Target, the ribonuclease P protein component from the Nitrospinae/Tectomicrobia group: MRIRRGAEFALVLRKGRKRGNPLFTLHILRTEGAAVRLGVIASRGAGGAVQRNRAKRLLREAFRRLRPGLPPGLDMVAVAKRPLAEAGLSDVEGALRDALDRSGR

Starting nanobody (VHH), numbered sequentially along the chain: QVQLQESGGGLVQPGGSLRLSCAASGFDFSLKWNSWVRQAPGEGREWVSTIRTSTGAAYYADSVEGRFTIARDNVKNTLYLLMDSLKSDDTAVYYCARSPNPNPFSEDAYWGQGTQVTVSS

Predicted structure:
């Protein structure tokens, strides 16, 4: 479920399509495998240690809720922004769903 | 009820500048987040910029960073977007939104009716 290797992060950040919102930037890369994976980056720009840990937890839990409905073959990286720590789980889930829905919200 | 009204749109040439305004009627302290969102014809809504009322911390989409500036006058209850170095890709209806959470696309957000910005030679 998680992207764990630095080279895999770099590939998604470099080649993935970007979707921005105030909570995070989502990079999305289609892959040939069946796996649907999320990597989360929360640097100091996303807040202090408490805020960064909360941002990671919220994004991972929102992803867990959405993952069953996603098509296979997705590698994604979410780059958290400072406002994410002030959001609730449903807000993060909504933002993640919107970023994955390209058809016009 | 909070009502939002955008203004300041218009026709400009590439490289030109505009200032958009969003006046709010009514006051709700829970609406801490102020955003600009745009929508080009036949396209989905695109987040542009957000500012937090109390801290003034501002955030921008990659596509506009360095060219656009969001600002808020808390006394006048008015949100601004200063747009410089405009490109044809910036052509859209621009909406302002206020919300109690950072996500302007949440169901709890209030939206204006929009102002048209057209960048063409």
């Amino acid at each position: 479920m998680r992207i764990r290797r630095g080279a895999e992060f770099a590939l998604v950040l470099r080649k993935g399509r970007k979707r921005g919102n105030p909570l995070f930037t989502l990079h999305i890369l289609r892959t040939e495998g069946a796996a649907v994976r999320l990597g989360v980056i929360a640097s100091r720009g996303a807040g202090g240690a408490v805020q960064r840990n909360r941002a990671k937890r919220l994004l991972r839990e929102a992803f867990r809720r959405l993952r069953p409905g996603l098509p296979p073959g997705l590698d994604m990286v979410a780059v958290a922004k400072r406002p994410l720590a002030e959001a609730g789980l449903s807000d993060v889930e909504g933002a993640l769903r919107d970023a994955l829905d390209r058809s016009g919200r | 009820q909070v009502q939002l009204q955008e203004s300041g749109g218009g026709l400009v040439q590439p490289g030109g500048s505009l200032r958009l305004s969003c006046a709010a009627s009514g006051f709700d302290f829970s609406l801490k987040w102020n955003s600009w969102v745009r929508q080009a014809p036949g396209e989905g809504r695109e987040w542009v910029s957000t500012i937090r009322t109390s801290t003034g911390a501002a955030y921008y989409a990659d596509s506009v960073e360095g060219r656009f500036t969001i600002a808020r006058d808390n006394v006048k209850n008015t949100l601004y977007l200063l747009m410089d170095s405009l490109k044809s890709d910036d052509t859209a209806v621009y909406y302002c939104a206020r919300s109690p959470n950072p996500n302007p696309f949440s169901e709890d957000a209030y939206w204006g009716q929009g102002t048209q910005v057209t960048v063409s030679s």

All structures and binding outcomes here were computed, and none was measured.

## Variant 1: N101D

The binder was changed by N101D in CDR3, and what followed was a large impairment of predicted binding. N101 had rested against target D91 and hydrogen-bonded to it, whereas the mutant could not be placed reliably on the target. Aspartate probably suffered from bringing a negative charge beside D91 while giving up the amide's hydrogen-bond donor. The starting design remained the parent sequence.

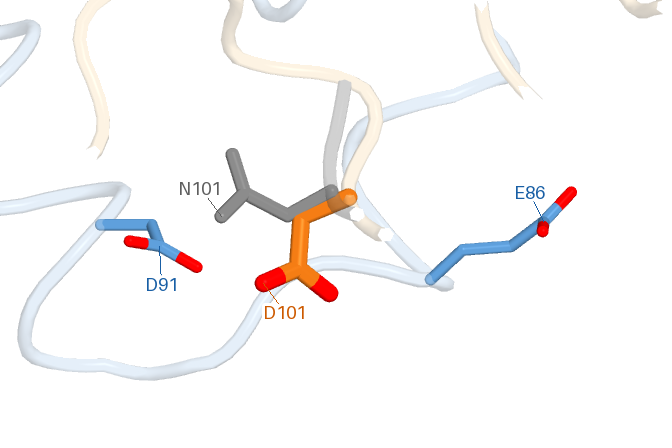
N101D near target E86 and D91, with the old side chain in gray, the new one in orange and target residues in blue. These views use one predicted model apiece and draw its polar contacts as dashes; a bond that most other predictions lack is treated as absent in the text.

## Variant 2: R52I/S54G/N101T

As modelled, R52I/S54G/N101T was a non-event for binding. In CDR2, I52 gave up the arginine's salt bridge to target E86, and position 54 had no lasting contact before or after. In CDR3, T101 touched target D91 without a hydrogen bond. The pose shifted: binder W33 left target E86 and binder P102 traded target P83 for D91, while binder N103 and F105 reached target D98 and R102, respectively. Gains and losses may have balanced, and the mutations were not kept.

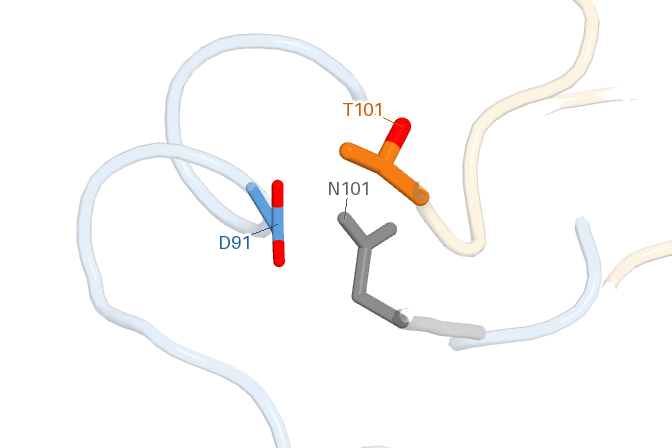
N101T beside target D91.

## Variant 3: N101T

Placed alone in the parent sequence, N101T was predicted to be strongly favorable to binding. Threonine touched and hydrogen-bonded to target D91 as asparagine had, but binder N103 now bonded to the D91 backbone, and framework R45 formed a salt bridge with target D98. Binder Y59 lost contact with target R82. The branched threonine may have seated CDR3 better. By comparison, R52I/S54G had apparently cancelled this benefit, plausibly through the lost E86 salt bridge. N101T was carried forward.

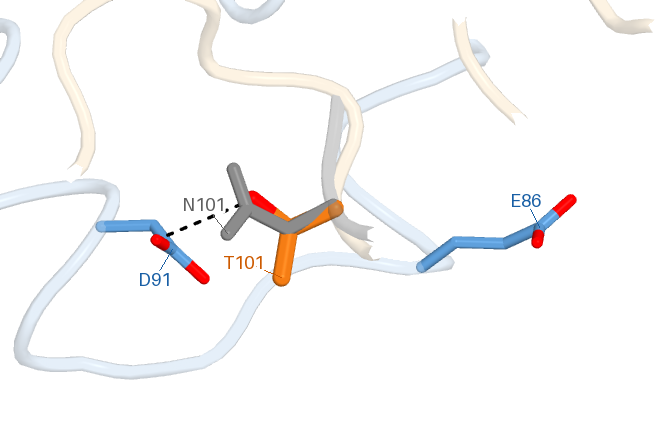
N101T with target E86 and D91.

## Variant 4: N103Y

N103Y in the binder's CDR3 moved predicted binding up from the parent sequence. Asparagine had contacted target L23 and D91. Tyrosine lay along the target helix at D91, G94 and A95, hydrogen-bonding to D98 and to the backbone of G94 and A95. Glycine and alanine leave a helix surface open, which likely suited a broad, flat ring. Binder R45 lost its salt bridge to D98 and binder F105 eased away from that residue. N103Y joined the parent sequence.

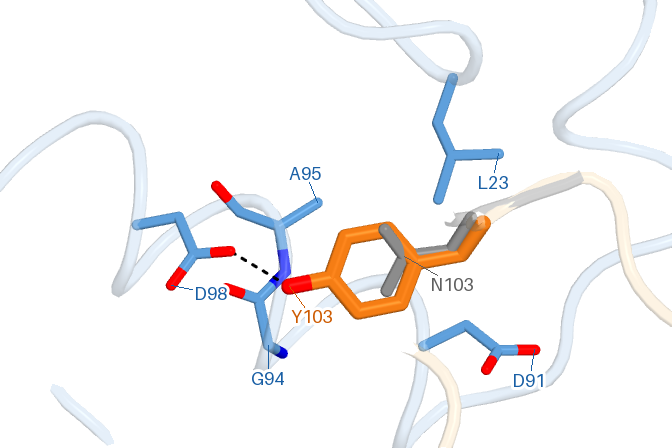
N103Y with target L23, D91, G94, A95 and D98.

## Variant 5: T55S/P104V/E107P

The T55S/P104V/E107P form was predicted to grip the target more tightly. In CDR3, V104 sat against target P22 as proline had, while binder positions 55 (CDR2) and 107 (CDR3) made no persistent contact in either form. Binder Y103 settled against target D98 but lost its hydrogen bond to the A95 backbone. These small changes did not clearly explain the gain, and no single mutation could be credited. All three entered the parent sequence.

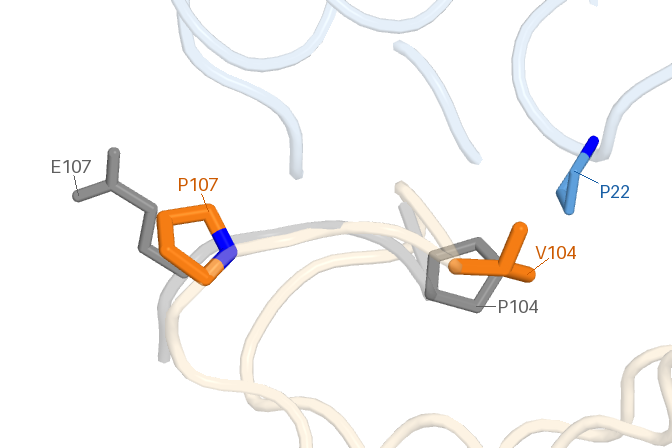
P104V and E107P with target P22.

## Variant 6: Y59R

Put simply, Y59R made the binder stick far less tightly in the predictions. This CDR2 tyrosine had leaned on target P83. Arginine lost that contact and brought its positive charge close to target R82, making repulsion the likely cause. Binder V104 also parted from target P22. The mutation was dropped.

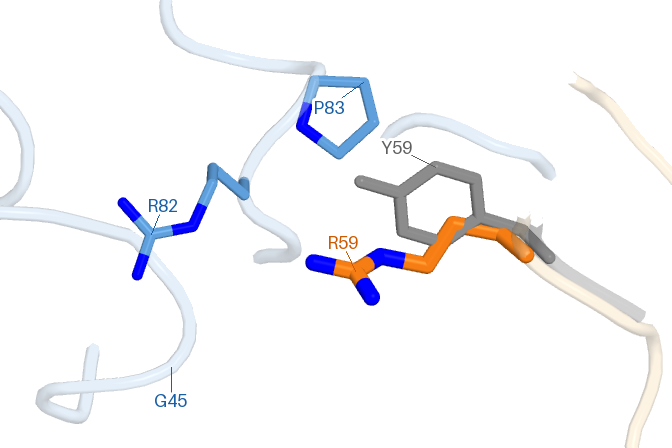
Y59R with target G45, R82 and P83.

## Variant 7: T101N

The binder was changed by the reversion T101N, and predicted binding was impaired. Threonine had been hydrogen-bonded to target D91, which asparagine now only grazed, and binder R52 fitted less closely against target E86. Asparagine had made the D91 bond in the starting design, so threonine's advantage in both backgrounds probably involved shape as well as hydrogen bonding. T101 stayed.

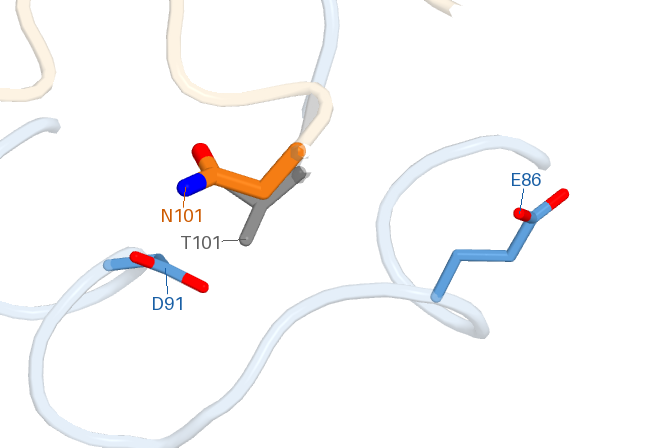
T101N with target E86 and D91.

## Variant 8: Y103N

As modelled, the reversion Y103N was a large loss for binding. Asparagine kept contact with target D91 but gave up the tyrosine's coverage of G94, A95 and D98, including its hydrogen bonds. Binder F105 moved onto D98, evidently without making up the difference. The parent sequence kept Y103.

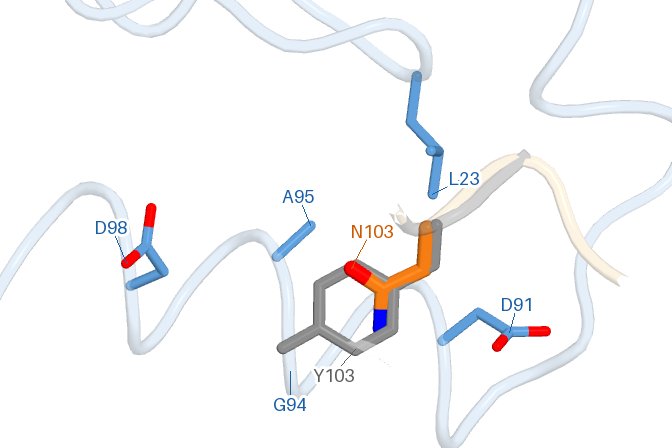
Y103N with target L23, D91, G94, A95 and D98.

## Variant 9: T101L/V104G/F105P

In the parent sequence, T101L/V104G/F105P appeared highly unfavorable to predicted binding. The original CDR3 residues had bonded to target D91, touched P22 and brushed D98, respectively, and the variant yielded no dependable bound arrangement. Leucine lacks threonine's hydroxyl, glycine loosens a backbone and proline restricts it, so any of them could have disturbed the loop. None was kept.

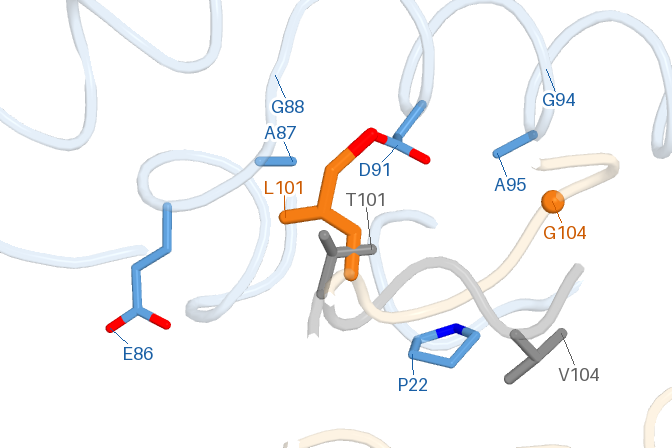
T101L and V104G amid target residues including P22, E86, D91 and A95.

## Variant 10: Y59D

Y59D on the binder left predicted binding roughly flat against the parent sequence. Aspartate exchanged the tyrosine's contact with target P83 for a salt bridge to K81, while packing was lost between binder R52 and target E86 and between binder V104 and target P22. Y59R had also lost the P83 and P22 contacts, which pointed further to positive charge as its problem. Y59 was retained.

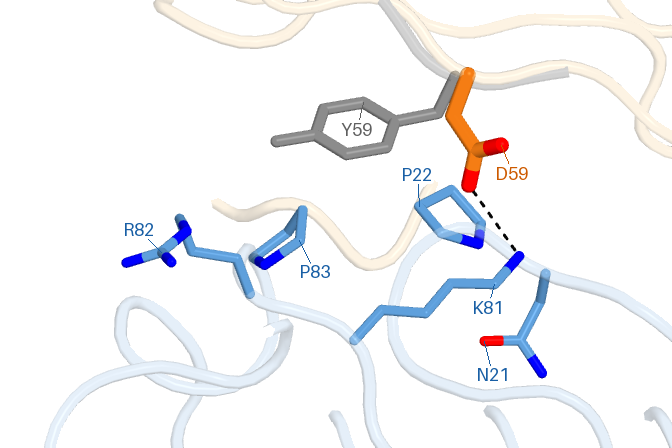
Y59D with target N21, P22, K81, R82 and P83.

## Variant 11: N34M/Y103N/D108S

The N34M/Y103N/D108S form had a much weaker computed grip on the target. Binder positions 34 (CDR1) and 108 (CDR3) made no stable contact before or after, and N103 again held only target D91. Framework W47 gained target K81 and binder F105 gained D98, while binder R52 loosened against E86. Y103N alone had been enough for a large loss, and its companions did not rescue it. The variant was discarded.

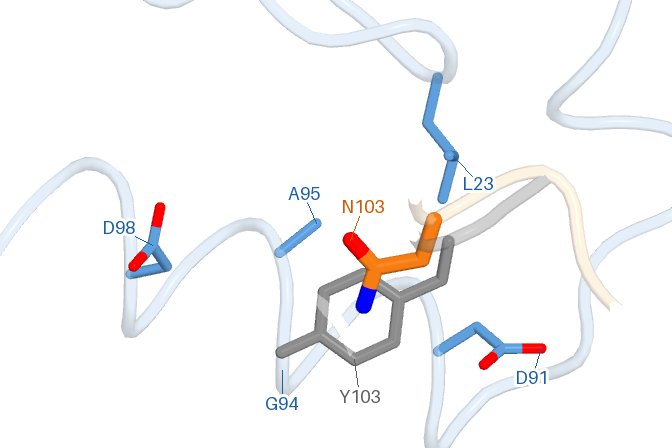
Y103N beside target L23, D91, G94, A95 and D98.

## Variant 12: F105Y

In short, with F105Y the binder was expected to stick about as before. The CDR3 phenylalanine had only skimmed target D98. Tyrosine made fuller contact, but its hydroxyl gained no hydrogen bond to the target, which may be why it added little. The parent sequence was unchanged.

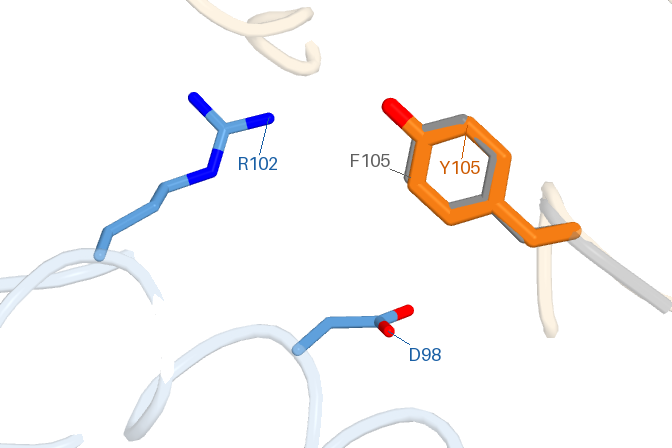
F105Y with target D98 and R102.

## Variant 13: Y103K

The binder received Y103K, and a large impairment of modelled binding followed. Lysine reached target D91 and G94 and formed a salt bridge with D98, but lost the contact with A95 and the hydrogen bond to the G94 backbone. Binder T101 also lost its bond to D91. A complementary charge on a flexible chain apparently could not replace the ring's fit, and Y103 stayed.

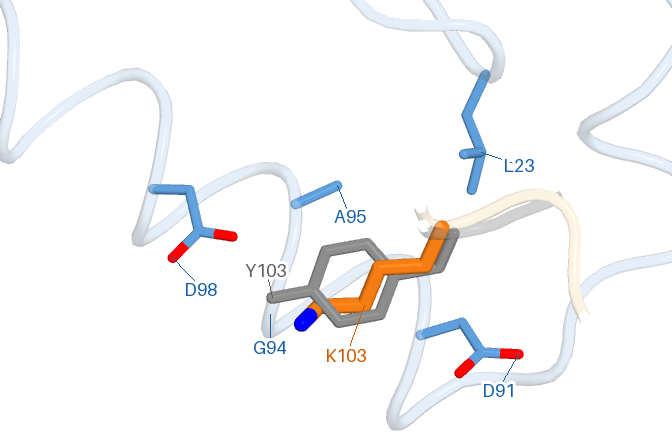
Y103K with target L23, D91, G94, A95 and D98.

## Variant 14: Y103L

Judged by the prediction, Y103L was a heavy loss for binding. Leucine still covered target D91, G94 and A95, but missed D98 and made none of the tyrosine's hydrogen bonds. Binder W33 and R52 lost packing against target E86, as did binder P102 against P83, despite new contacts from binder W47 and F105. Hydrophobic bulk alone seemed insufficient here, and the mutation was set aside.

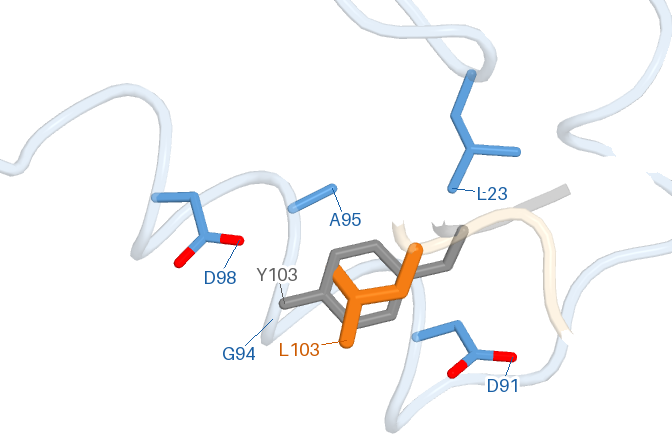
Y103L with target L23, D91, G94, A95 and D98.

## Variant 15: Y59L

Y59L, placed in the parent sequence, seemed inconsequential for predicted binding. Leucine preserved the contact with target P83 and added one with K81, suggesting that this CDR2 position did not need an aromatic ring. It was not adopted.

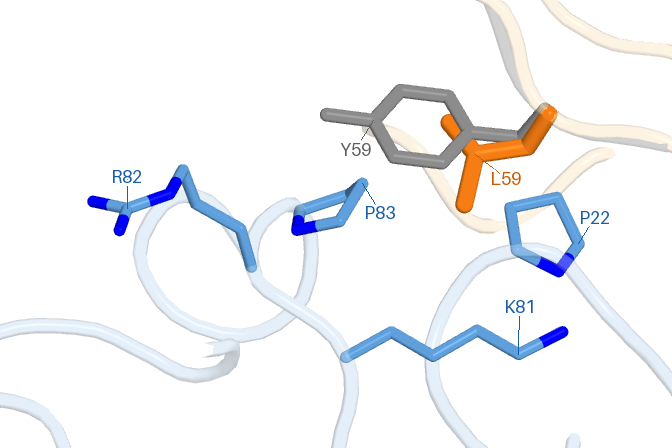
Y59L with target P22, K81, R82 and P83.

## Variant 16: S30R/S54D/Y103N

S30R/S54D/Y103N on the binder sent predicted binding far below that of the parent sequence. Positions 30 (CDR1) and 54 (CDR2) had no consistent target contact in either form, and N103 touched only target A95. Binder W33, R52 and P102 lost packing around target P83 and E86, while binder W47 reached target K81 and binder F105 reached target D98 and R102. Given its effect alone, Y103N was the likeliest cause. Nothing was carried forward.

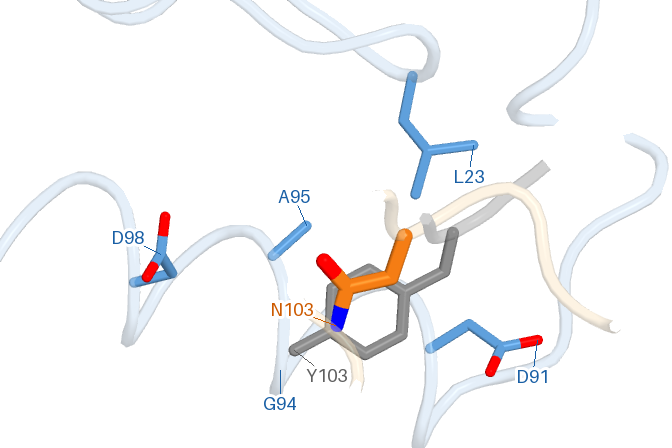
Y103N near target L23, D91, G94, A95 and D98.

## Variant 17: Y59W

The Y59W form was modelled to hold the target about as tightly as the parent sequence. Tryptophan lay against target P83, like tyrosine, and extended to R82. The larger ring brought no evident benefit, and Y59 remained.

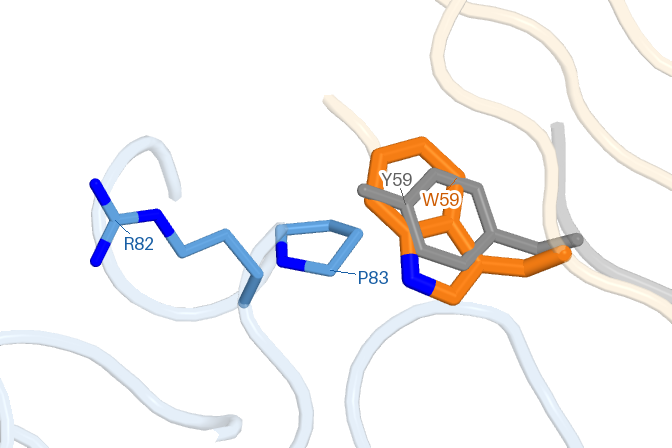
Y59W with target R82 and P83.

## Variant 18: Y103E

Put simply, Y103E was predicted to make the binder stick much less tightly. Glutamate touched target D91 and A95 but lost the tyrosine's contacts and hydrogen bonds at G94 and D98. Binder F105 moved onto D98, and binder R52 loosened against target E86. A negative charge near D91 and D98 may have added to the cost of removing the ring. The mutation was not kept.

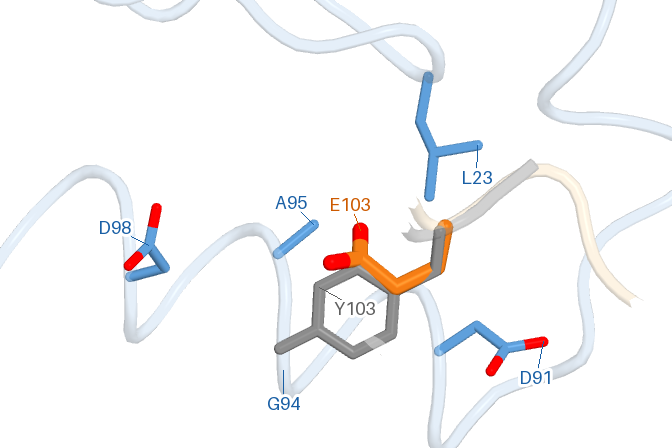
Y103E with target L23, D91, G94, A95 and D98.

## Resulting design

The best design was variant 5, which carried T55S/N101T/N103Y/P104V/E107P relative to the start. Its predicted binding was far better than the starting design's, and its interface was modelled with confidence.

Final sequence: QVQLQESGGGLVQPGGSLRLSCAASGFDFSLKWNSWVRQAPGEGREWVSTIRTSSGAAYYADSVEGRFTIARDNVKNTLYLLMDSLKSDDTAVYYCARSPTPYVFSPDAYWGQGTQVTVSS

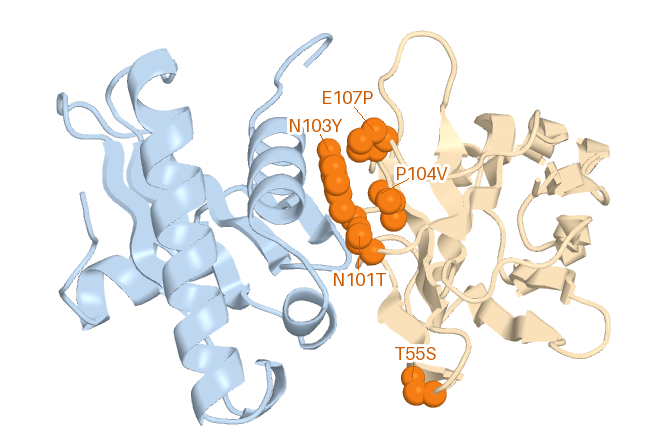
The whole final complex, with the target in pale blue, the binder in pale orange and side chains that differ from the start as orange spheres.

## What the predictions favored

The predictions favored a CDR3 fitted to the target helix from D91 to D98. Binder position 101 did best with threonine, a small, neutral hydrogen-bond donor facing D91. Position 103 called for tyrosine, which combined a ring over G94 and A95 with hydrogen bonds to the helix; other aromatics were not tried there.

Around this core, binder W33 and P102 covered target P83 and E86, and binder W47, T50 and V104 gathered around target P22. Binder R52 and D62 formed salt bridges with target E86 and K18, respectively. None of these was mutated alone, though R52 looked worth keeping. Binder position 59 accepted tyrosine, leucine, tryptophan or aspartate, and position 105 phenylalanine or tyrosine.

The modelled results argued against aspartate or asparagine at binder position 101, against asparagine, lysine, leucine or glutamate at 103, and against a positively charged arginine at 59 beside target R82.